Engineer: The target is a DUF7660 domain-containing protein from Mesorhizobium.

Target sequence: MADLELWDEVDKSGAASSVQLSLFLDSVQDLPSFVRFIDALHKDREDADRKEAARSAGSHSSWNGWENGSIADFLEAAVAWATTWTDDSRRGDPAHLVDENPWKAAARIIYAGKYYE

Starting minibinder: SKKVSAEQKAALQDLSADAIARLKKLVDEAKEIKKSNKSGKEKRALILKVKGQMKPIIREAYANNGKDDVSDAKLQKTVEIVYLLIKFKLIQ

A model of the two together, with the target as the first chain:
């Protein structure tokens, strides 16, 4: 069912998810905090799937801000984000991650699999 | 549930209301690109160009707050954070 109220709820779910996952991501610094982030991302996807099953918008809805529905699309999006610059001279270089803790950098790449299209 | 993260607050702290308004217009352009009939690859390339236009606005905001030597890595990270904050309507 695709109406204005439904799309507003989908938008709000994306905002709520972003708030929660960003707090988990901000805390990533080691293996335990990385695993906690992955678990939060897993639960966020489960919640998005429950919402889609209950109220489909007629095509794949972006519940919780999930833009990529398959494992293949998720993995491709993570790679594309990790290798993309806004400056063509640095294309393919993950320089925006170079000064980060490797656990947090890995978490950012995985997180991009959710939202990068 | 918790509020905006410390990282998100840091990304916004140097942005004036004028900078935020200019950035919002750019993200609106990205929203229109997403609605278009273009291929996913083409949309991604065009949205990347929009993020490229956000970059000088954010660089100017840093410079106006005495932060003239922001690394490219920090600048790009701020662009990504601000893009998502605007996309999800998390800023005033």
């Amino acid at each position: 069912m695709a109406d204005l109220e439904l799309w507003d709820e989908v938008d709000k779910s994306g905002a709520a998810s972003s708030v929660q996952l960003s707090l988990f991501l901000d805390s990533v610094q080691d293996l335990p905090s990385f695993v906690r982030f992955i678990d939060a991302l897993h639960k966020d996807r489960e919640d998005a799937d429950r919402k889609e099953a209950a109220r489909s918008a007629g095509s794949h809805s972006s519940w919780n801000g999930w833009e990529n529905g398959s494992i293949a699309d998720f993995l491709e999006a993570a790679v594309a984000w990790a290798t993309t610059w806004t400056d063509d001279s640095r294309r393919g270089d993950p320089a925006h991650l170079v000064d980060e803790n490797p656990w947090k950098a890995a978490a950012r790449i995985i997180y991009a699999g959710k939202y990068y299209e | 549930s918790k509020k905006v993260s410390a990282e998100q607050k840091a990304a916004l702290q140097d942005l004036s209301a004028d900078a935020i308004a200019r950035l919002k217009k750019l993200v609106d352009e990205a929203k229109e690109i997403k609605k278009s009939n273009k291929s996913g690859k083409e949309k991604r390339a065009l949205i990347l160009k929009v993020k490229g236009q956000m970059k000088p606005i954010i660089r100017e905001a840093y410079a106006n707050n005495g932060k003239d030597d922001v690394s490219d890595a920090k600048l790009q990270k701020t662009v990504e954070i601000v893009y998502l904050l605007i996309k999800f309507k998390l800023i005033q």

Analyst: All structures and binding outcomes here are computed predictions, not measurements.

Engineer: The first round is K77->L in the binder's helix 4, where the lysine forms a salt bridge with target E100. What happens?

Analyst: The variant is predicted to bind far better and becomes the template for further substitutions. L77 rests against target V98 and R108. Leucine probably suits the valine and the arginine's hydrocarbon stem, and it avoids placing a positive charge near R108.

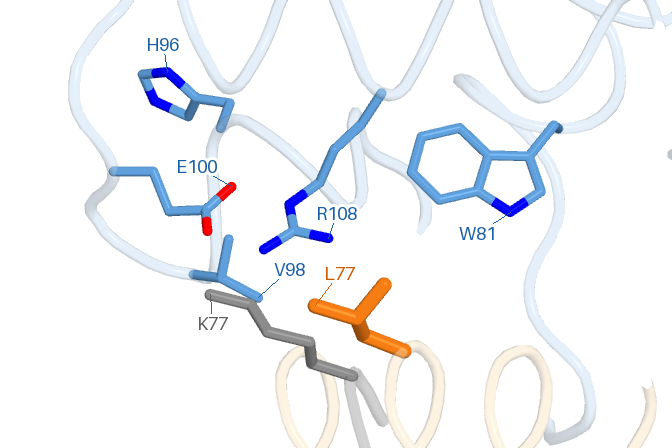
K77->L near target V98, E100 and R108, with the old side chain gray, the new one orange and target residues blue. Only one of the repeated predictions is pictured each time, with dashes for its possible hydrogen bonds; the description keeps to bonds found in a majority of the models.

Engineer: In helix 1, binder E7 has a salt bridge to target R108. How does E7->Q fare?

Analyst: It ranks worse, so E7 stays. Q7 hydrogen-bonds to target E100 and R108 and makes a backbone hydrogen bond with D26, but these apparently do not replace the attraction between opposite charges.

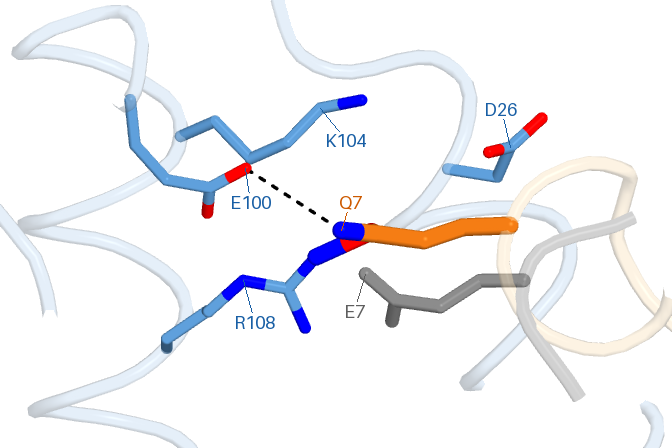
E7->Q with target D26, E100, K104 and R108.

Engineer: Next come K51->Y and Q76->T together. Binder K51, in helix 3, only grazes target T86, Y116 and E117, while Q76, in helix 4, hydrogen-bonds to T86.

Analyst: The pair is predicted to be very damaging and is dropped. No reliable binding arrangement emerges, so there are no new contacts to interpret, and this round cannot separate the two substitutions.

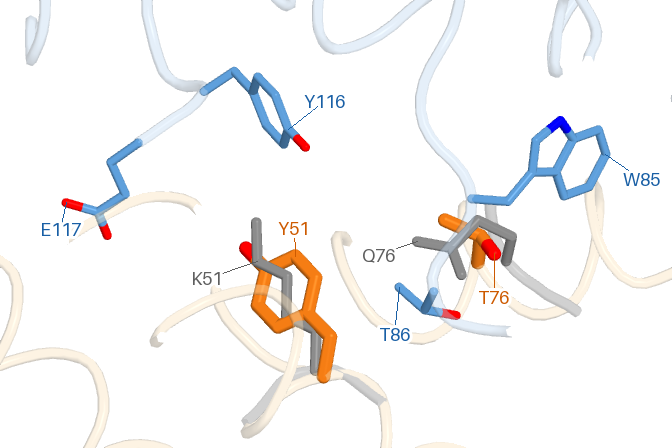
K51->Y and Q76->T overlaid on the template's pose, with target W85, T86, Y116 and E117.

Engineer: What about changing only that lightly engaged lysine, with K51->L?

Analyst: That ranks far worse than the template, and the binder's placement is uncertain. The lysine's sparse contacts do not explain so large an effect. Its charge may matter near target E117, since both leucine and tyrosine remove it.

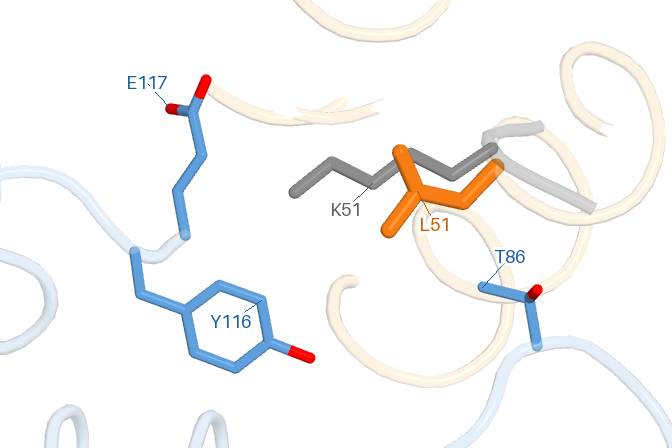
K51->L overlaid on the template's pose, with target T86, Y116 and E117.

Engineer: This round combines R44->H and L77->Q. Binder R44, in helix 3, pairs with target E76 and lies against A77, Y116 and E117. Binder L77 touches target V98 and R108.

Analyst: Together they are predicted to destabilize the complex greatly, leaving no dependable model of it. Histidine is shorter than arginine and mostly neutral, while glutamine makes a nonpolar contact polar. Either or both could be responsible.

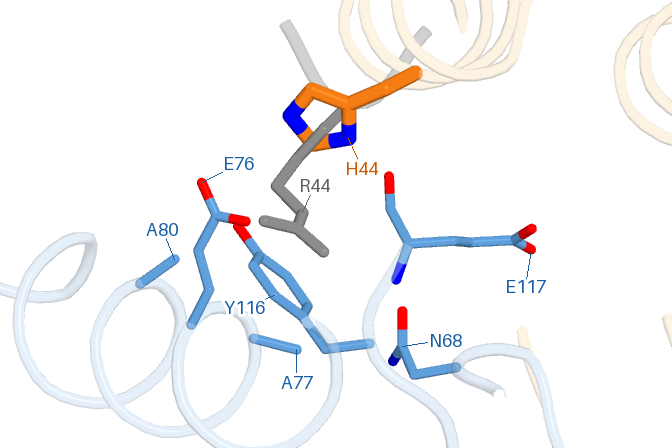
R44->H with target E76, A77, Y116 and E117.

Engineer: How about L48->N with A73->S? Binder L48, in helix 3, sits against target T84 and T86, and A73, in helix 4, just brushes W85 and V98.

Analyst: The combination is predicted to be tolerated, ranking about level with the template, which stays. N48 hydrogen-bonds to target Y116, and S73 meets H96. Elsewhere binder K34 gains packing against target E117, while binder E80 and Y83 lose contacts. The gains and losses may cancel.

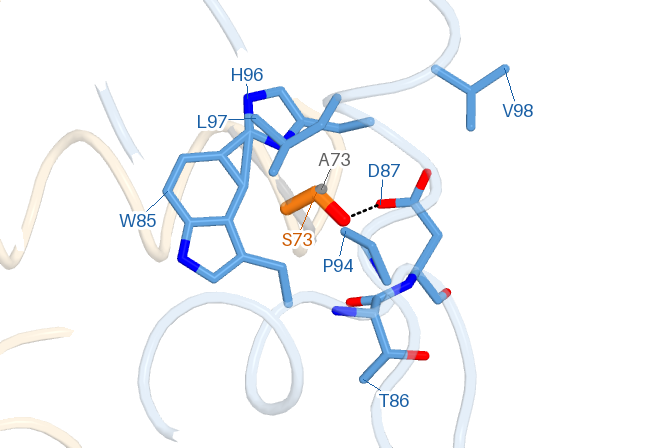
A73->S with target W85, H96 and V98.

Engineer: Binder E80, in helix 4, leans on target W81 and Y116. What does E80->V do?

Analyst: It is predicted to bind far worse, with no trustworthy placement on the target. Aromatic neighbors do not guarantee that a nonpolar residue will fit. Valine may lack the necessary reach or polar tip, and its branching is also unfavorable in helices.

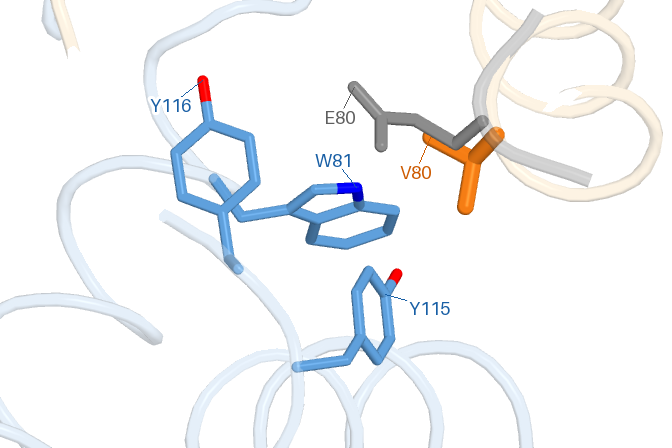
E80->V with target W81, Y115 and Y116.

Engineer: And R44->G alone, removing the side chain that reaches target E76, A77, Y116 and E117?

Analyst: The design ranks far worse, and its binding geometry is unresolved. Losing both the salt bridge and the packing is a likely cause, and glycine may loosen helix 3 as well. The template keeps R44.

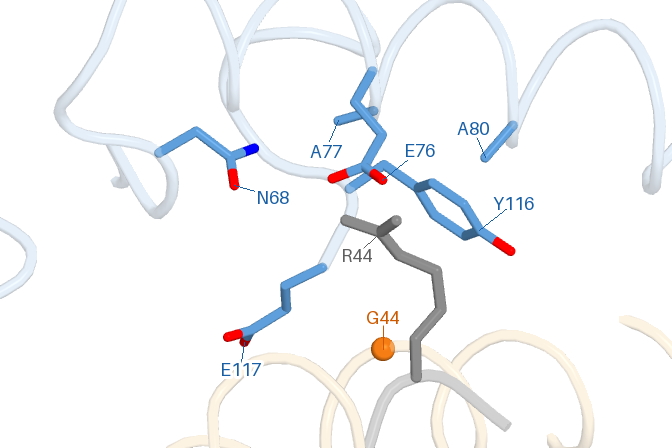
R44->G with target E76, A77, Y116 and E117.

Engineer: Now A73->S comes by itself, at the alanine that skims target W85 and V98.

Analyst: Alone, it is predicted to be damaging. S73 again touches target H96, but binder L48 and Q76 lose contacts with target T86, and binder K55 loses its salt bridge to D87. This suggests that L48->N offset a cost of the serine in the earlier pair.

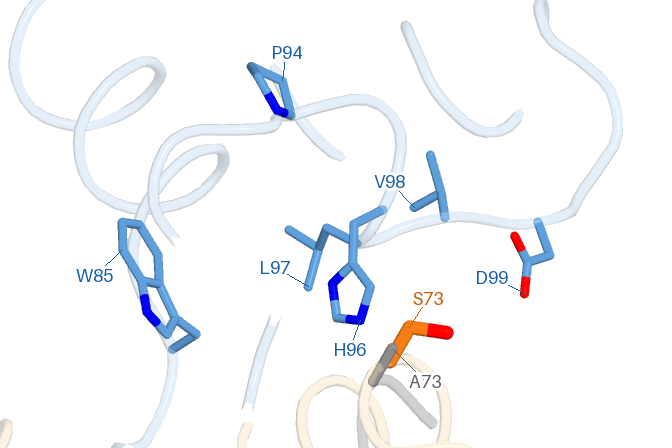
A73->S with target W85, H96, L97 and V98.

Engineer: In helix 2, binder K34 forms salt bridges with target E67 and E117. What follows from K34->Y?

Analyst: A large destabilization is predicted, so the lysine stays. The variant cannot be placed with confidence, but a bulky, neutral ring is plausibly a poor replacement for a positive charge beside two glutamates.

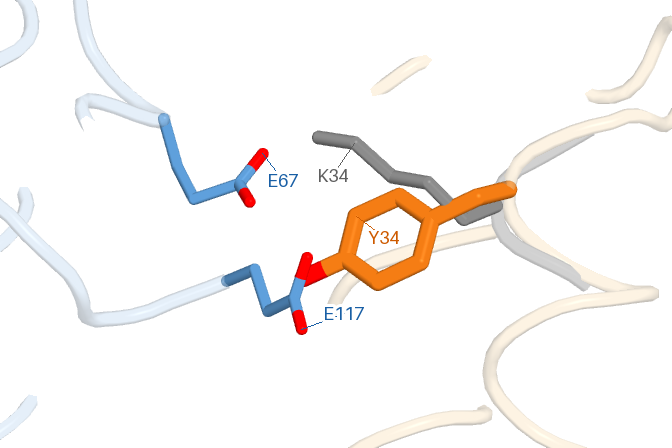
K34->Y overlaid on the template's pose, with target E67 and E117.

Engineer: The next round pairs G52->K with Q76->N. Binder G52, in helix 3, hardly reaches target T86, while Q76 packs against that threonine and hydrogen-bonds to it.

Analyst: This ranks far better and becomes the template. The binder shifts on the target. K52 lies against target W85 and forms a salt bridge with D87, while N76 contacts W85 and H96 and hydrogen-bonds to the backbone of A95. Binder L48 and K51 also settle against W85, though some contacts go, including binder K34's bridge to target E67. Gathering around the tryptophan may explain the gain, but neither substitution can be credited alone.

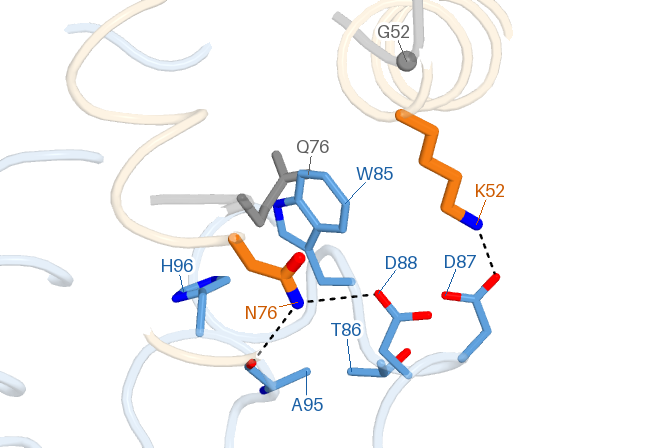
G52->K and Q76->N with target W85, T86, D87, A95 and H96.

Engineer: Binder G40, in helix 3, has no consistent contact with the target. What about G40->K?

Analyst: It is predicted to be advantageous and joins the template. K40 forms a salt bridge with target E76, already the partner of binder R44. A second positive charge probably reinforces that site, and lysine also favors a helix more than glycine does.

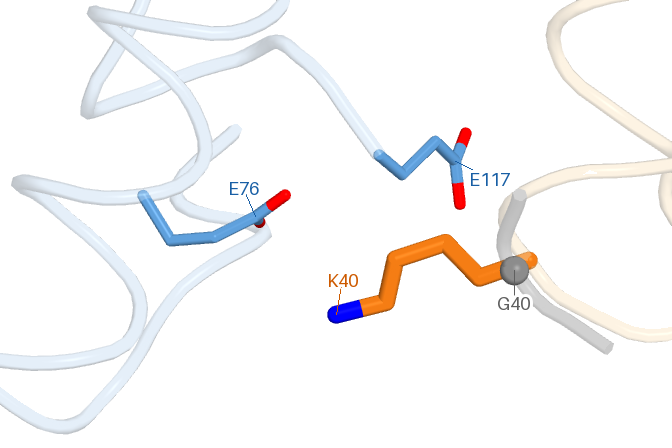
G40->K with target E76 and E117.

Engineer: In helix 4, binder F88 covers target G14, A15, S18 and G65. How does F88->M compare?

Analyst: It ranks about the same and is not carried forward. M88 retains only the G14 and S18 contacts. Elsewhere, binder E7 gains a salt bridge to target K104 while binder K40 loses its own. Either large nonpolar side chain seems able to cover this patch of small residues.

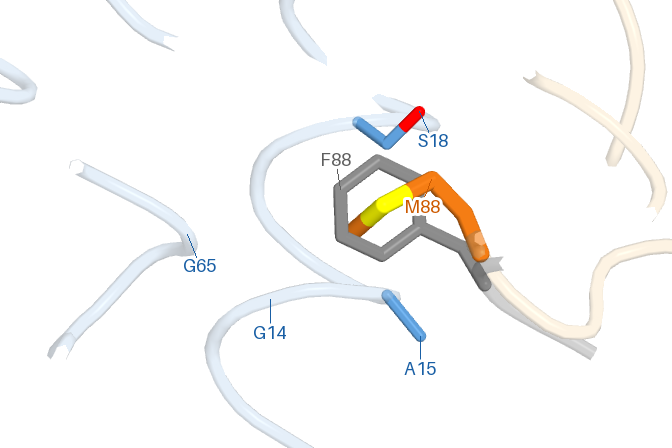
F88->M with target G14, A15, S18 and G65.

Engineer: Binder E7 pairs with target R108 but also sits near the like charge of D26. What does E7->W give?

Analyst: Predicted binding is worse. W7 makes only glancing contact with target D26, and the bridge from binder K40 to target E76 disappears too. Relieving the repulsion apparently does not repay the loss of the R108 pairing.

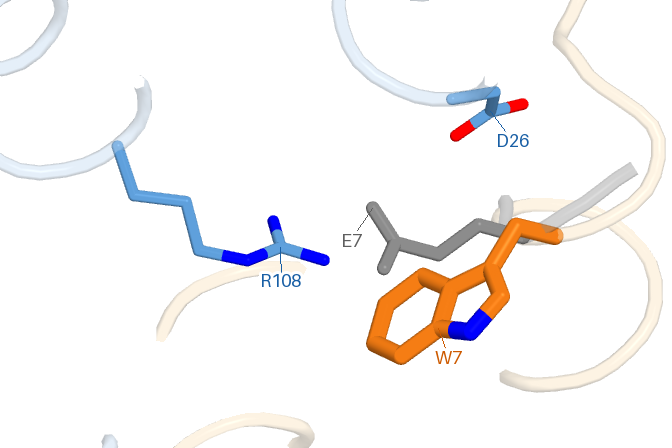
E7->W with target D26 and R108.

Engineer: And E7->Y, replacing the same glutamate beside target D26 and R108?

Analyst: It also ranks worse than the template. Y7 packs against both residues, with a hydrogen bond to R108 and a backbone hydrogen bond with D26, while binder K40 again loses its bridge. Glutamine, tryptophan and tyrosine all lack the negative charge, which suggests that charge is what counts here.

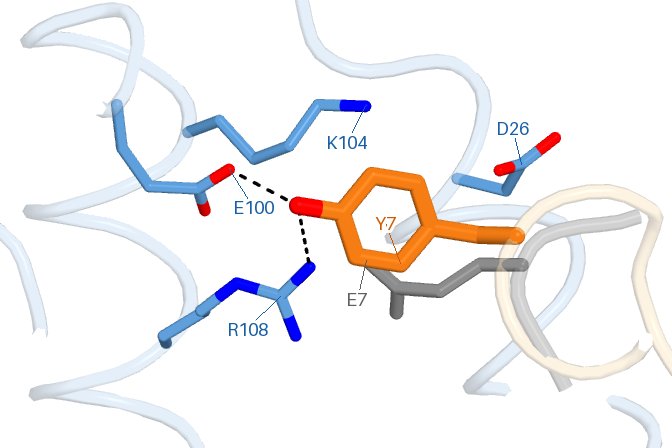
E7->Y with target D26, E100, K104 and R108.

Engineer: Binder R44 now pairs with target E76 and rests on Y116. What happens with R44->K?

Analyst: It is predicted to destabilize the complex, so arginine stays. K44 keeps both interactions and also touches target A80, so the contacts offer no clear explanation. Arginine's broad, flat charged group may simply fit better.

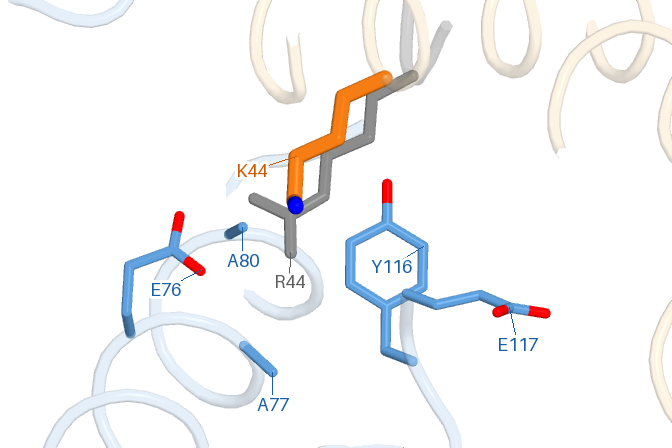
R44->K with target E76, A80 and Y116.

Engineer: In this template, binder E80 hydrogen-bonds to target W81 and W85 and packs against W81. How does E80->R fare?

Analyst: It ranks far worse. R80 still lies against W81, but its hydrogen bonds go to that residue's backbone and to target H96, and binder N76 loses its packing with H96. Glutamate can accept hydrogen bonds from tryptophan rings, which neither an arginine nor a valine side chain can do. That may account for both results.

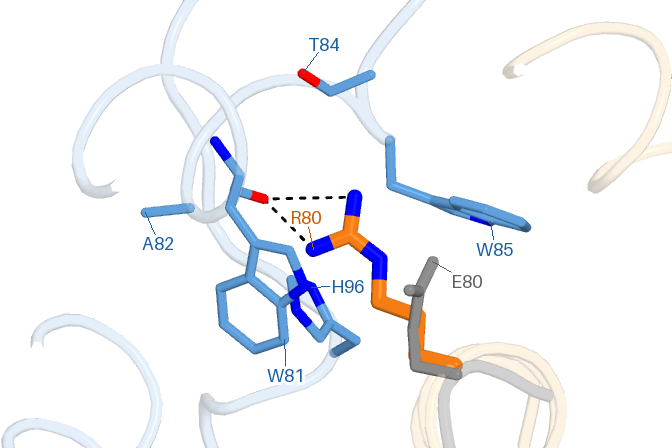
E80->R with target W81, W85 and H96.

Engineer: Binder L84, in helix 4, touches target Y115. What about L84->Y?

Analyst: Tyrosine is predicted to be tolerated, with no real change in rank, and the template keeps leucine. Y84 holds the Y115 contact and adds packing and hydrogen bonds with target S18 and Y111. Losses elsewhere, including binder K40's salt bridge and binder A73's contact with target H96, may balance those gains.

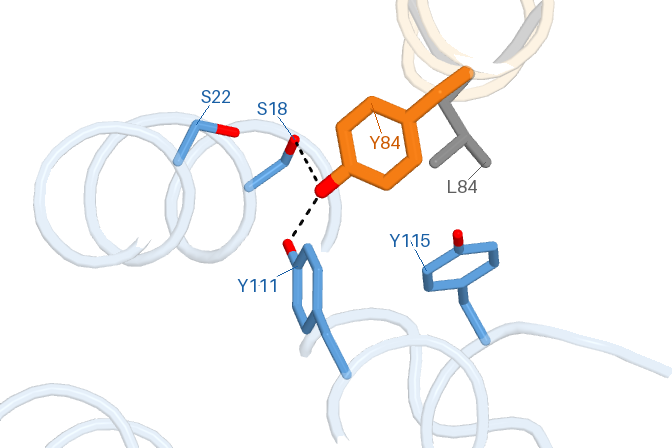
L84->Y with target S18, Y111 and Y115.

Engineer: Which design ranks best overall?

Analyst: The template carrying G40->K, G52->K, Q76->N and K77->L. It is predicted to bind far better than the start, with a confidently modelled interface.

Final sequence: SKKVSAEQKAALQDLSADAIARLKKLVDEAKEIKKSNKSKKEKRALILKVKKQMKPIIREAYANNGKDDVSDAKLNLTVEIVYLLIKFKLIQ

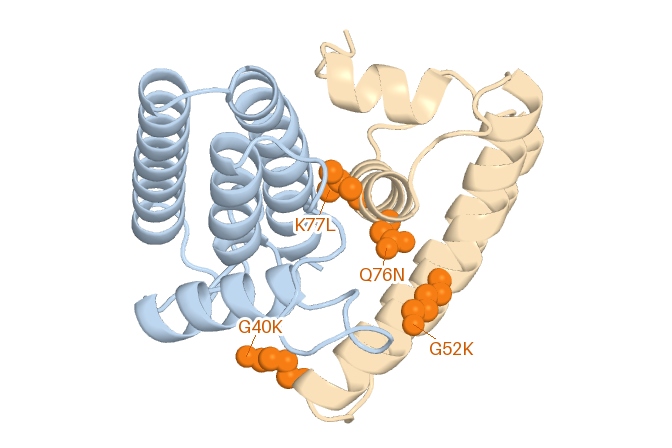
The final complex, with the target pale blue, the binder pale orange and side chains that differ from the start as orange spheres.

Engineer: So what does this target want from a binder?

Analyst: The predictions favor packing around target W81 and W85. Binder L77 supplies a nonpolar side chain against W81, L97 and R108, and binder E80 hydrogen-bonds to both tryptophans. Binder L48, K51, K52, N76 and V79 surround W85, with K52 and N76 supported only as a pair.

They also favor matching charges: binder K40 and R44 for target E76, binder K34 for target E117, and binder E7 for target R108. Binder positions 84 and 88 are more permissive, accepting leucine or tyrosine and phenylalanine or methionine, respectively.

On the binder, the predictions argue against removing the charge at 7, 34 or 51, replacing E80 with valine or arginine, introducing S73 alone, or exchanging R44, even for lysine.